Client: A tyrosine sits between a hydrophobic patch and a run of basic residues on my target, the DUF433 domain-containing protein from candidate division KSB1 bacterium. How does my minibinder meet it?

Target: MTRRTFGEYLVADPNICHGRLTFKGTCILVEDVLDMVSKGMNWDDIISEWHGSLTREAIMEAVSLAGEAYGEKKEKRRKARSHVSARRTHARQPA

Starting binder: SWDDLFDEALDEAVDEVEEELEAAKAAAKKAPPPATTTTTTRIIQILAKFLSLVLKKIRKKLNN

In silico complex, binder last:
Amino acid sequence: MTRRTFGEYLVADPNICHGRLTFKGTCILVEDVLDMVSKGMNWDDIISEWHGSLTREAIMEAVSLAGEAYGEKKEKRRKARSHVSARRTHARQPA
Amino acid sequence: SWDDLFDEALDEAVDEVEEELEAAKAAAKKAPPPATTTTTTRIIQILAKFLSLVLKKIRKKLNN
């Protein structure tokens, strides 16, 4: 498993927290923080749980990643359906 | 690879949250003016749920 970074604040490092996605420089699991956000927990309270090791900007980036990933996956599904249709009519594009 | 697991987990998680997220987006268009912050918060909460599910699925796949 290779170290993977996502944006500015997120990393999956095999030597940190068993390779789970964490906030850089910590073993704070992105999964756990997002669970708190999903339940409507006040962001100031979420940040206080980690004694200053977590920032609002980091939480915002994690949410932004979620939105980008969701939108990209939906776009891939839309293109897959369009690809089948376009292939029957005029799908051949020169390289 | 982690990228392959991520992509697979994304696909599965989209199926689980799409109905809820699209309903929240539709409700935001019909929401009364006082609920603007609340509807944005709801979309954020569902997106957070979505990525949390993705990460849980990746962890399960790595364990087996």

Consultant: Binder helix 1 lies along that tyrosine, Y70, and offers acidic side chains to the target's K73, K74 and R77. Helix 2 covers the patch around target L34, V37 and A66. Every structure here is modelled, and every binding outcome is a prediction from it, not a measurement.

Client: With that design as the baseline, does V14T+R59I bring stronger predicted binding?

Consultant: No, it roughly matches the baseline, which stays. In helix 1, threonine is close to valine in shape and keeps its contacts with target Y70, K73 and R77. In helix 2, isoleucine removes a positive charge beside target R20, but the pair shows no net benefit.

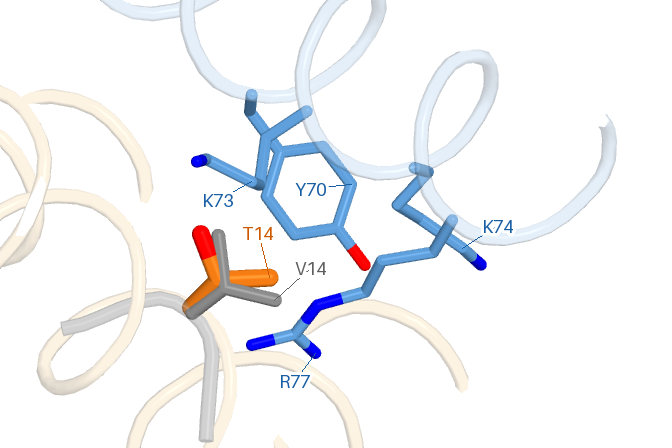
V14T beside target Y70, K73, K74 and R77, with the old side chain gray, the new one orange and target residues blue. Here and below, any dashes link polar atoms that lie close in one sampled model; the text counts only contacts that most of the models share.

Client: If E18D+A48L were made, would modelled binding suffer?

Consultant: Yes, it would. Binder D18 keeps the salt bridge to target K74 and hydrogen-bonds to Y70, while binder E22 loses its own bond to that tyrosine. In helix 2, L48 trades target S38 for V63, and its neighbours I44 and Q45 lose contacts. Leucine may crowd this spot, though either substitution could be responsible.

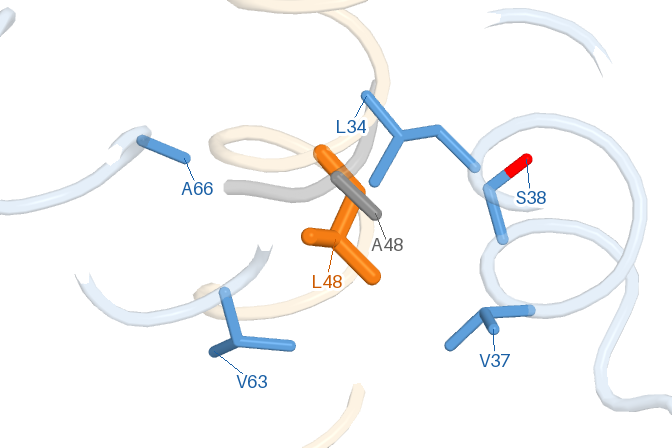
A48L among target L34, V37, S38, V63 and A66.

Client: Does predicted binding survive W2Y+A28L intact?

Consultant: Yes, and it improves, so this candidate becomes the baseline. At the start of helix 1, tyrosine keeps tryptophan's contacts with target M1 and F6 and adds R4 and A12. Binder position 28 makes no lasting target contact either way. The smaller ring may fit better, but its effect is not isolated.

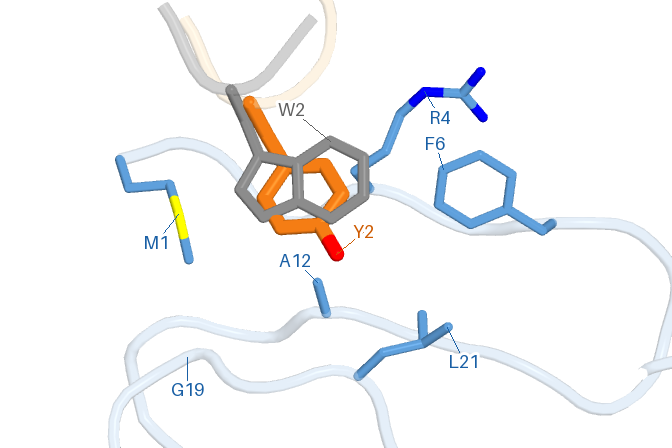
W2Y near target M1, R4, F6 and A12.

Client: Tell me whether S52V leaves expected binding better or worse.

Consultant: Neither; it looks about equal, and the baseline stands. This helix 2 serine hydrogen-bonds to target D35, whereas valine rests against E31, L34 and D35. The new packing seems to offset the lost bond.

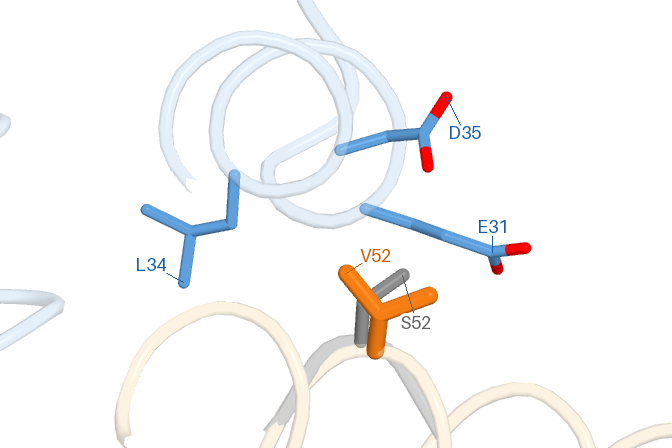
S52V beside target E31, L34 and D35.

Client: Rate Q45S+A48M: helps, hurts, or neutral?

Consultant: It hurts predicted binding badly. In the baseline, binder Q45 lies against target S38 and G40, and A48 nestles among L34, V37 and S38. The candidate cannot be placed reliably, so its contacts are unknown. Together with the earlier leucine, it suggests little room at 48, though both come with a second substitution.

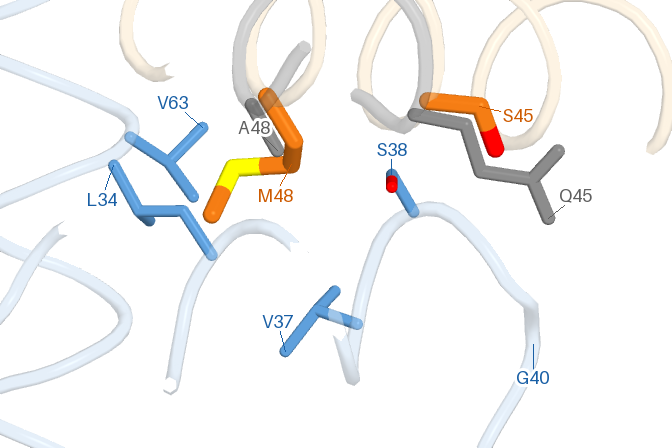
Q45S+A48M near target L34, V37, S38 and G40.

Client: Would K56R count as affinity-maturing in the predictions?

Consultant: No, computed affinity stays flat, and K56 remains. This helix 2 lysine touches target E31 and pairs with D35. Arginine only grazes E31, and binder S52 loses its bond to D35, so those polar links appear dispensable.

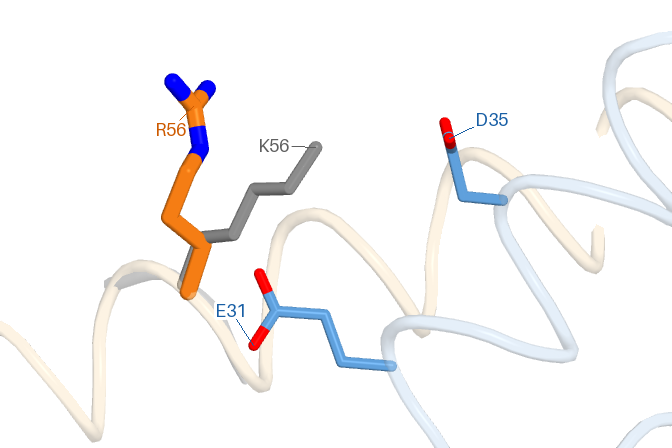
K56R beside target E31 and D35.

Client: Does F50L+S52V give stronger modelled binding than the baseline?

Consultant: Yes, and both substitutions carry forward. Binder L50 keeps phenylalanine's contact with target Y70 but leaves A66, while V52 exchanges serine's hydrogen bond for packing against L34 and D35. Since S52V alone is neutral, the smaller side chain at 50 probably matters, by itself or together with valine.

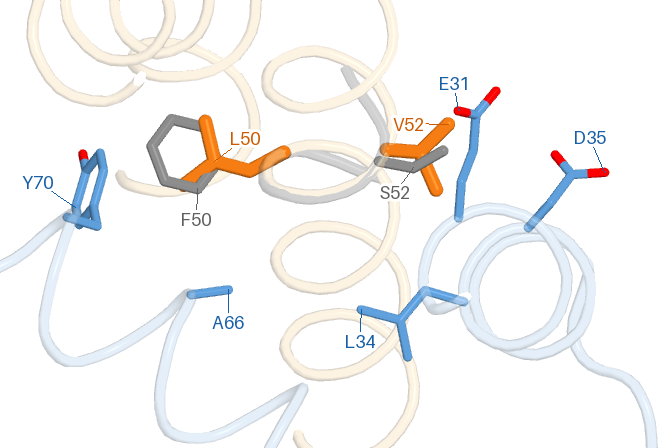
F50L+S52V with target E31, L34, D35, A66 and Y70.

Client: If V52A were made next, would predicted binding suffer?

Consultant: No, it would hold steady, and the baseline keeps valine. Alanine still reaches target L34 but not D35, and binder L51 regains target L65. Position 52 seems to tolerate several small side chains.

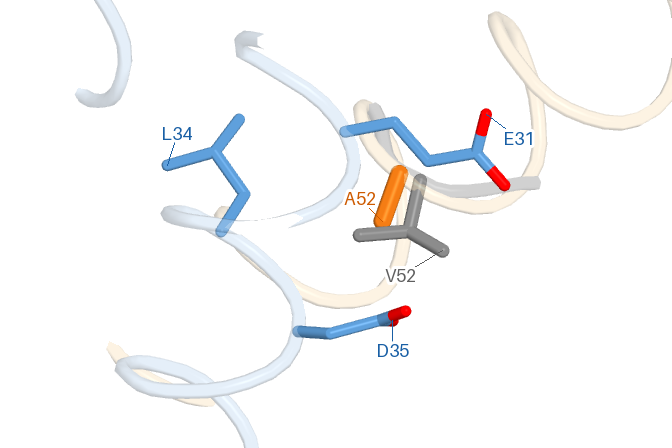
V52A beside target E31, L34 and D35.

Client: Is binding expected to survive Y2W+E18A intact?

Consultant: No, it weakens. At binder position 2, tryptophan gives up target R4 and picks up target L21. Alanine at 18 loses the salt bridges to target K74 and R77 and merely brushes Y70. Lost charge pairing is a plausible cause, though the ring swap may contribute.

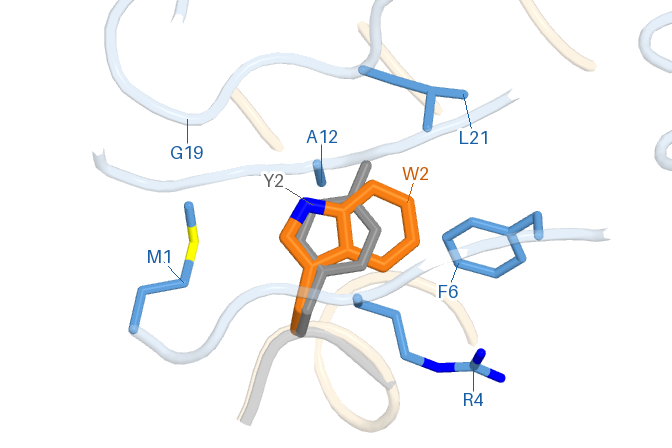
Y2W near target M1, R4, F6, A12 and L21.

Client: Does D15E+L21M leave modelled binding better or worse?

Consultant: Worse. Along helix 1, E15 still pairs with target R77, and M21 still leans on Y70. The contacts don't explain the decline.

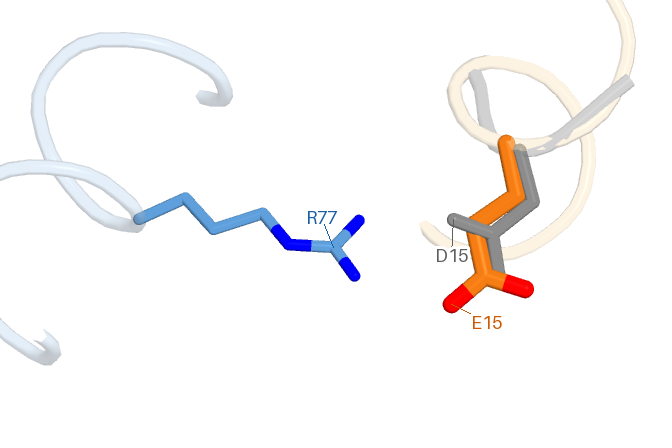
D15E beside target R77.

Client: How does L10I+L51P rate: helpful, harmful, or neutral?

Consultant: Very harmful in the prediction, with no dependable bound arrangement. In the baseline, binder L10 sits against target A69 and K73, and L51 against L34. Proline lacks the backbone hydrogen-bond donor a helix needs, so it probably disrupts helix 2, although isoleucine may add to the damage.

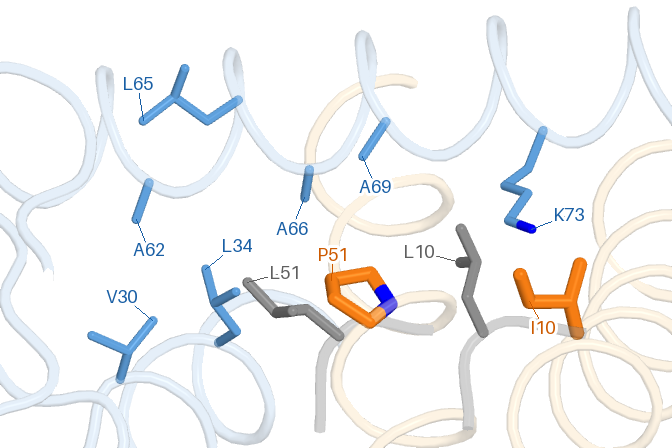
L10I+L51P near target L34, L65, A66, A69 and K73.

Client: Would D7E be expected to mature affinity?

Consultant: No, predicted affinity stays level, so D7 is retained. The longer acid in helix 1 keeps the salt bridge to target K73 and adds K76. An extra ion pair may be worth little where water competes for the charges.

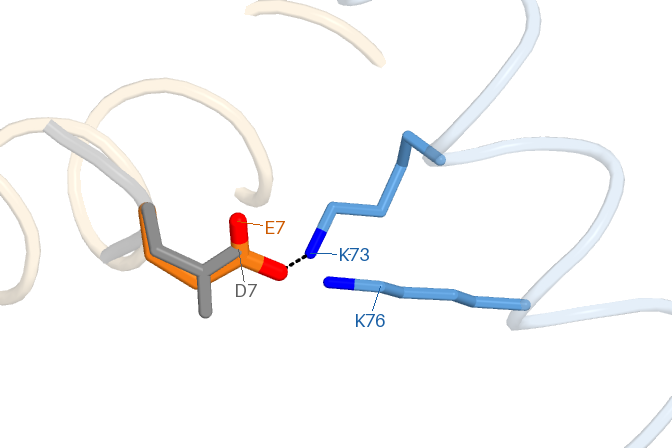
D7E beside target K73 and K76.

Client: Does D11E+L21S produce stronger computed binding?

Consultant: No, it weakens sharply. Binder E11 retains salt bridges to target K73 and R77 but loses a backbone hydrogen bond with R77. Serine at 21 lets go of target Y70, and neighbouring E22 loses its links to Y70 and K74. Leucine may help seat this stretch of helix 1, but the two effects can't be separated.

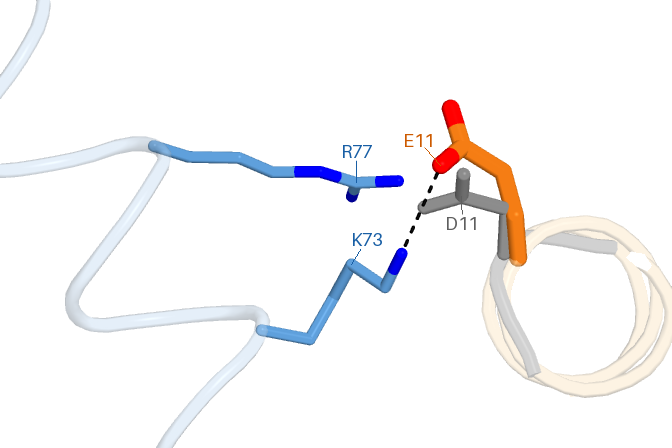
D11E beside target K73 and R77.

Client: With Y2F+K49R, would predicted binding suffer?

Consultant: No, it would hold, leaving the baseline unchanged. Without the hydroxyl, binder F2 keeps only target F6, losing M1, R4 and A12. In helix 2, either residue at 49 just skims target S38. Tyrosine's wider contacts therefore may not be essential.

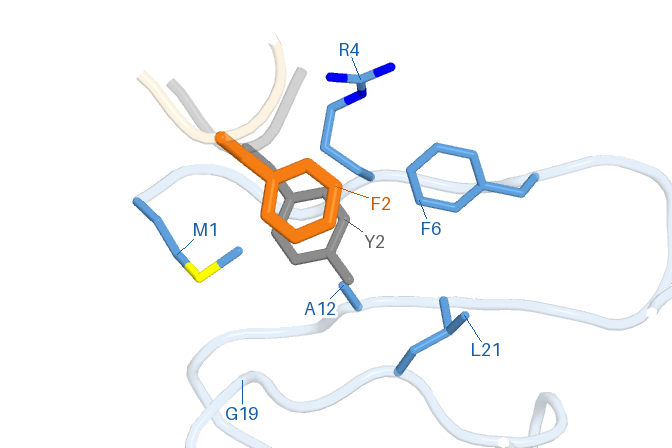
Y2F near target M1, R4, F6 and A12.

Client: Does modelled binding come through T41R intact?

Consultant: Yes, and it improves, making this candidate the baseline. Neither threonine nor arginine at this helix 2 position touches the target consistently, so contacts offer no explanation. Arginine's greater helix propensity is one possibility.

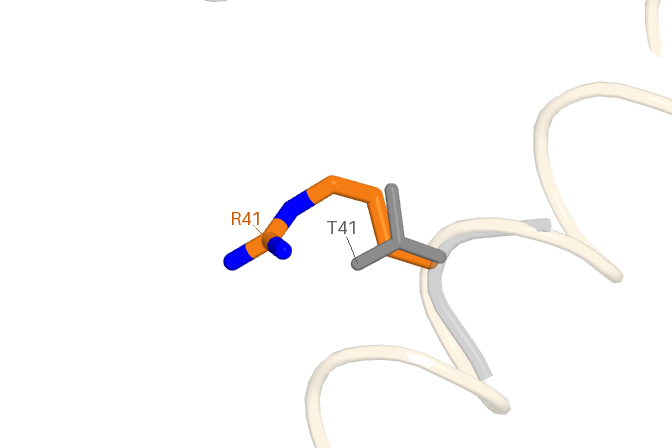
T41R, with no target residue close enough to be drawn.

Client: Tell me whether L62M makes predicted binding better or worse.

Consultant: Neither, so L62 stays. Near the end of helix 2, leucine has no persistent target contact. Methionine only flicks against target M1, H18 and G19, apparently too lightly to matter.

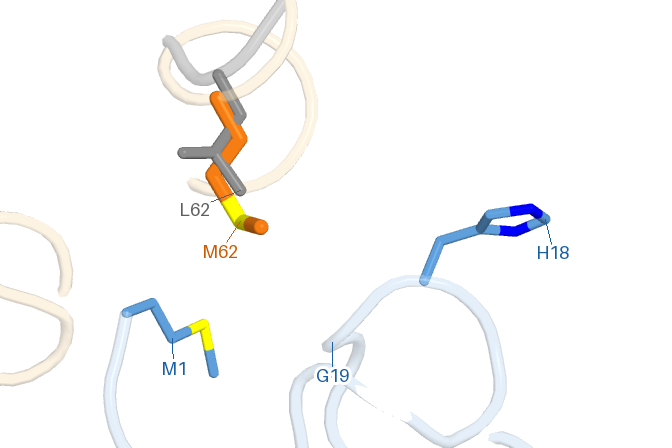
L62M near target M1, H18 and G19.

Client: Rate Q45K+L50W: does it help, hurt, or neither?

Consultant: It hurts computed binding greatly. Binder K45 keeps target S38 but loses G40, while W50 spreads from Y70 onto A66 and A69. Meanwhile, binder D11 and E18 lose their salt bridges to target R77. The bulky ring may shift how the helices sit, though losing glutamine could matter too.

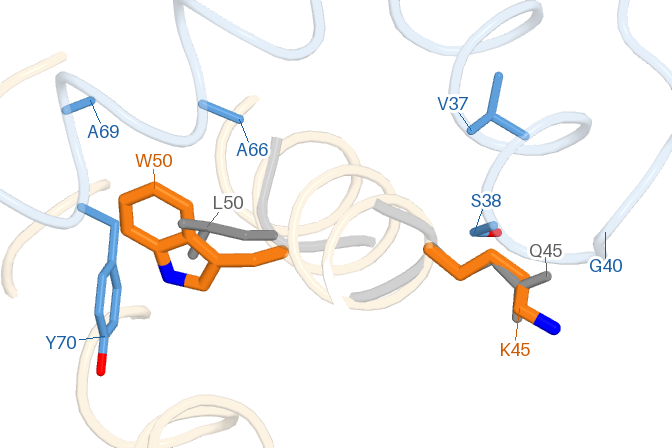
Q45K+L50W with target S38, G40, A66, A69 and Y70.

Client: Would E22P qualify as a predicted affinity-maturing substitution?

Consultant: No, it severely erodes modelled affinity. Binder E22 hydrogen-bonds to target Y70 and pairs with K74, whereas proline scarcely reaches Y70. Binder E18 also loses its bridge to target R77. Besides removing the acid, proline probably distorts helix 1.

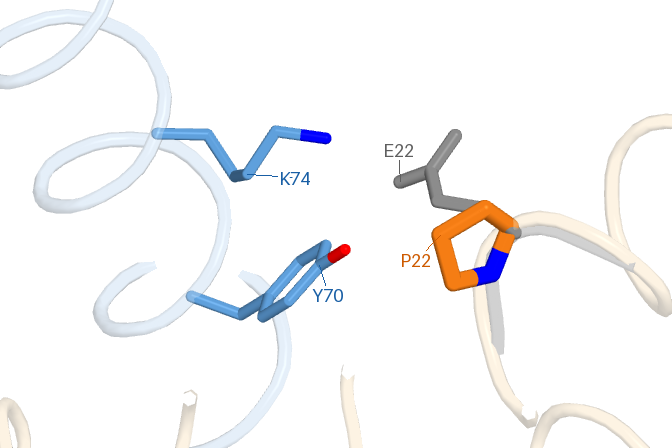
E22P beside target Y70 and K74.

Client: Which design comes out best overall?

Consultant: The one carrying W2Y+A28L+T41R+F50L+S52V. It is predicted to bind far better than the starting design, with a confidently modelled interface.

Final binder: SYDDLFDEALDEAVDEVEEELEAAKAALKKAPPPATTTTTRRIIQILAKLLVLVLKKIRKKLNN

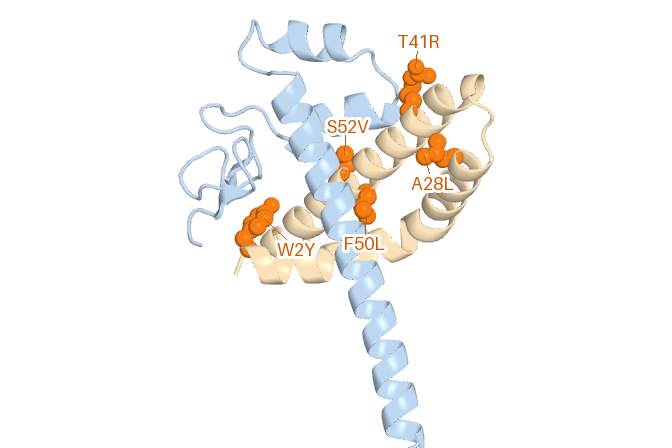
The final complex, with the target pale blue, the binder pale orange and side chains that differ from the start as orange spheres.

Client: So what does this target want from a binder?

Consultant: On helix 1, the predictions favor acids facing the target's basic residues: D3 toward R4, and D7, D11, D15, E18 and E22 along K73, K74 and R77. They also favor tyrosine or phenylalanine at binder position 2 against target F6, and leucines at 21 and 50 against target Y70.

On helix 2, they favor hydrophobic L47, L51 and L55 over the target's nonpolar patch, with Q45 retained, alanine at 48 and a small residue at 52. Binder R41 helps without any evident contact.

They argue against proline within either helix, extra bulk at 48 or 50, and trimming E18 or L21, although most of those warnings rest on paired substitutions. Added contacts alone do not reliably improve predicted binding.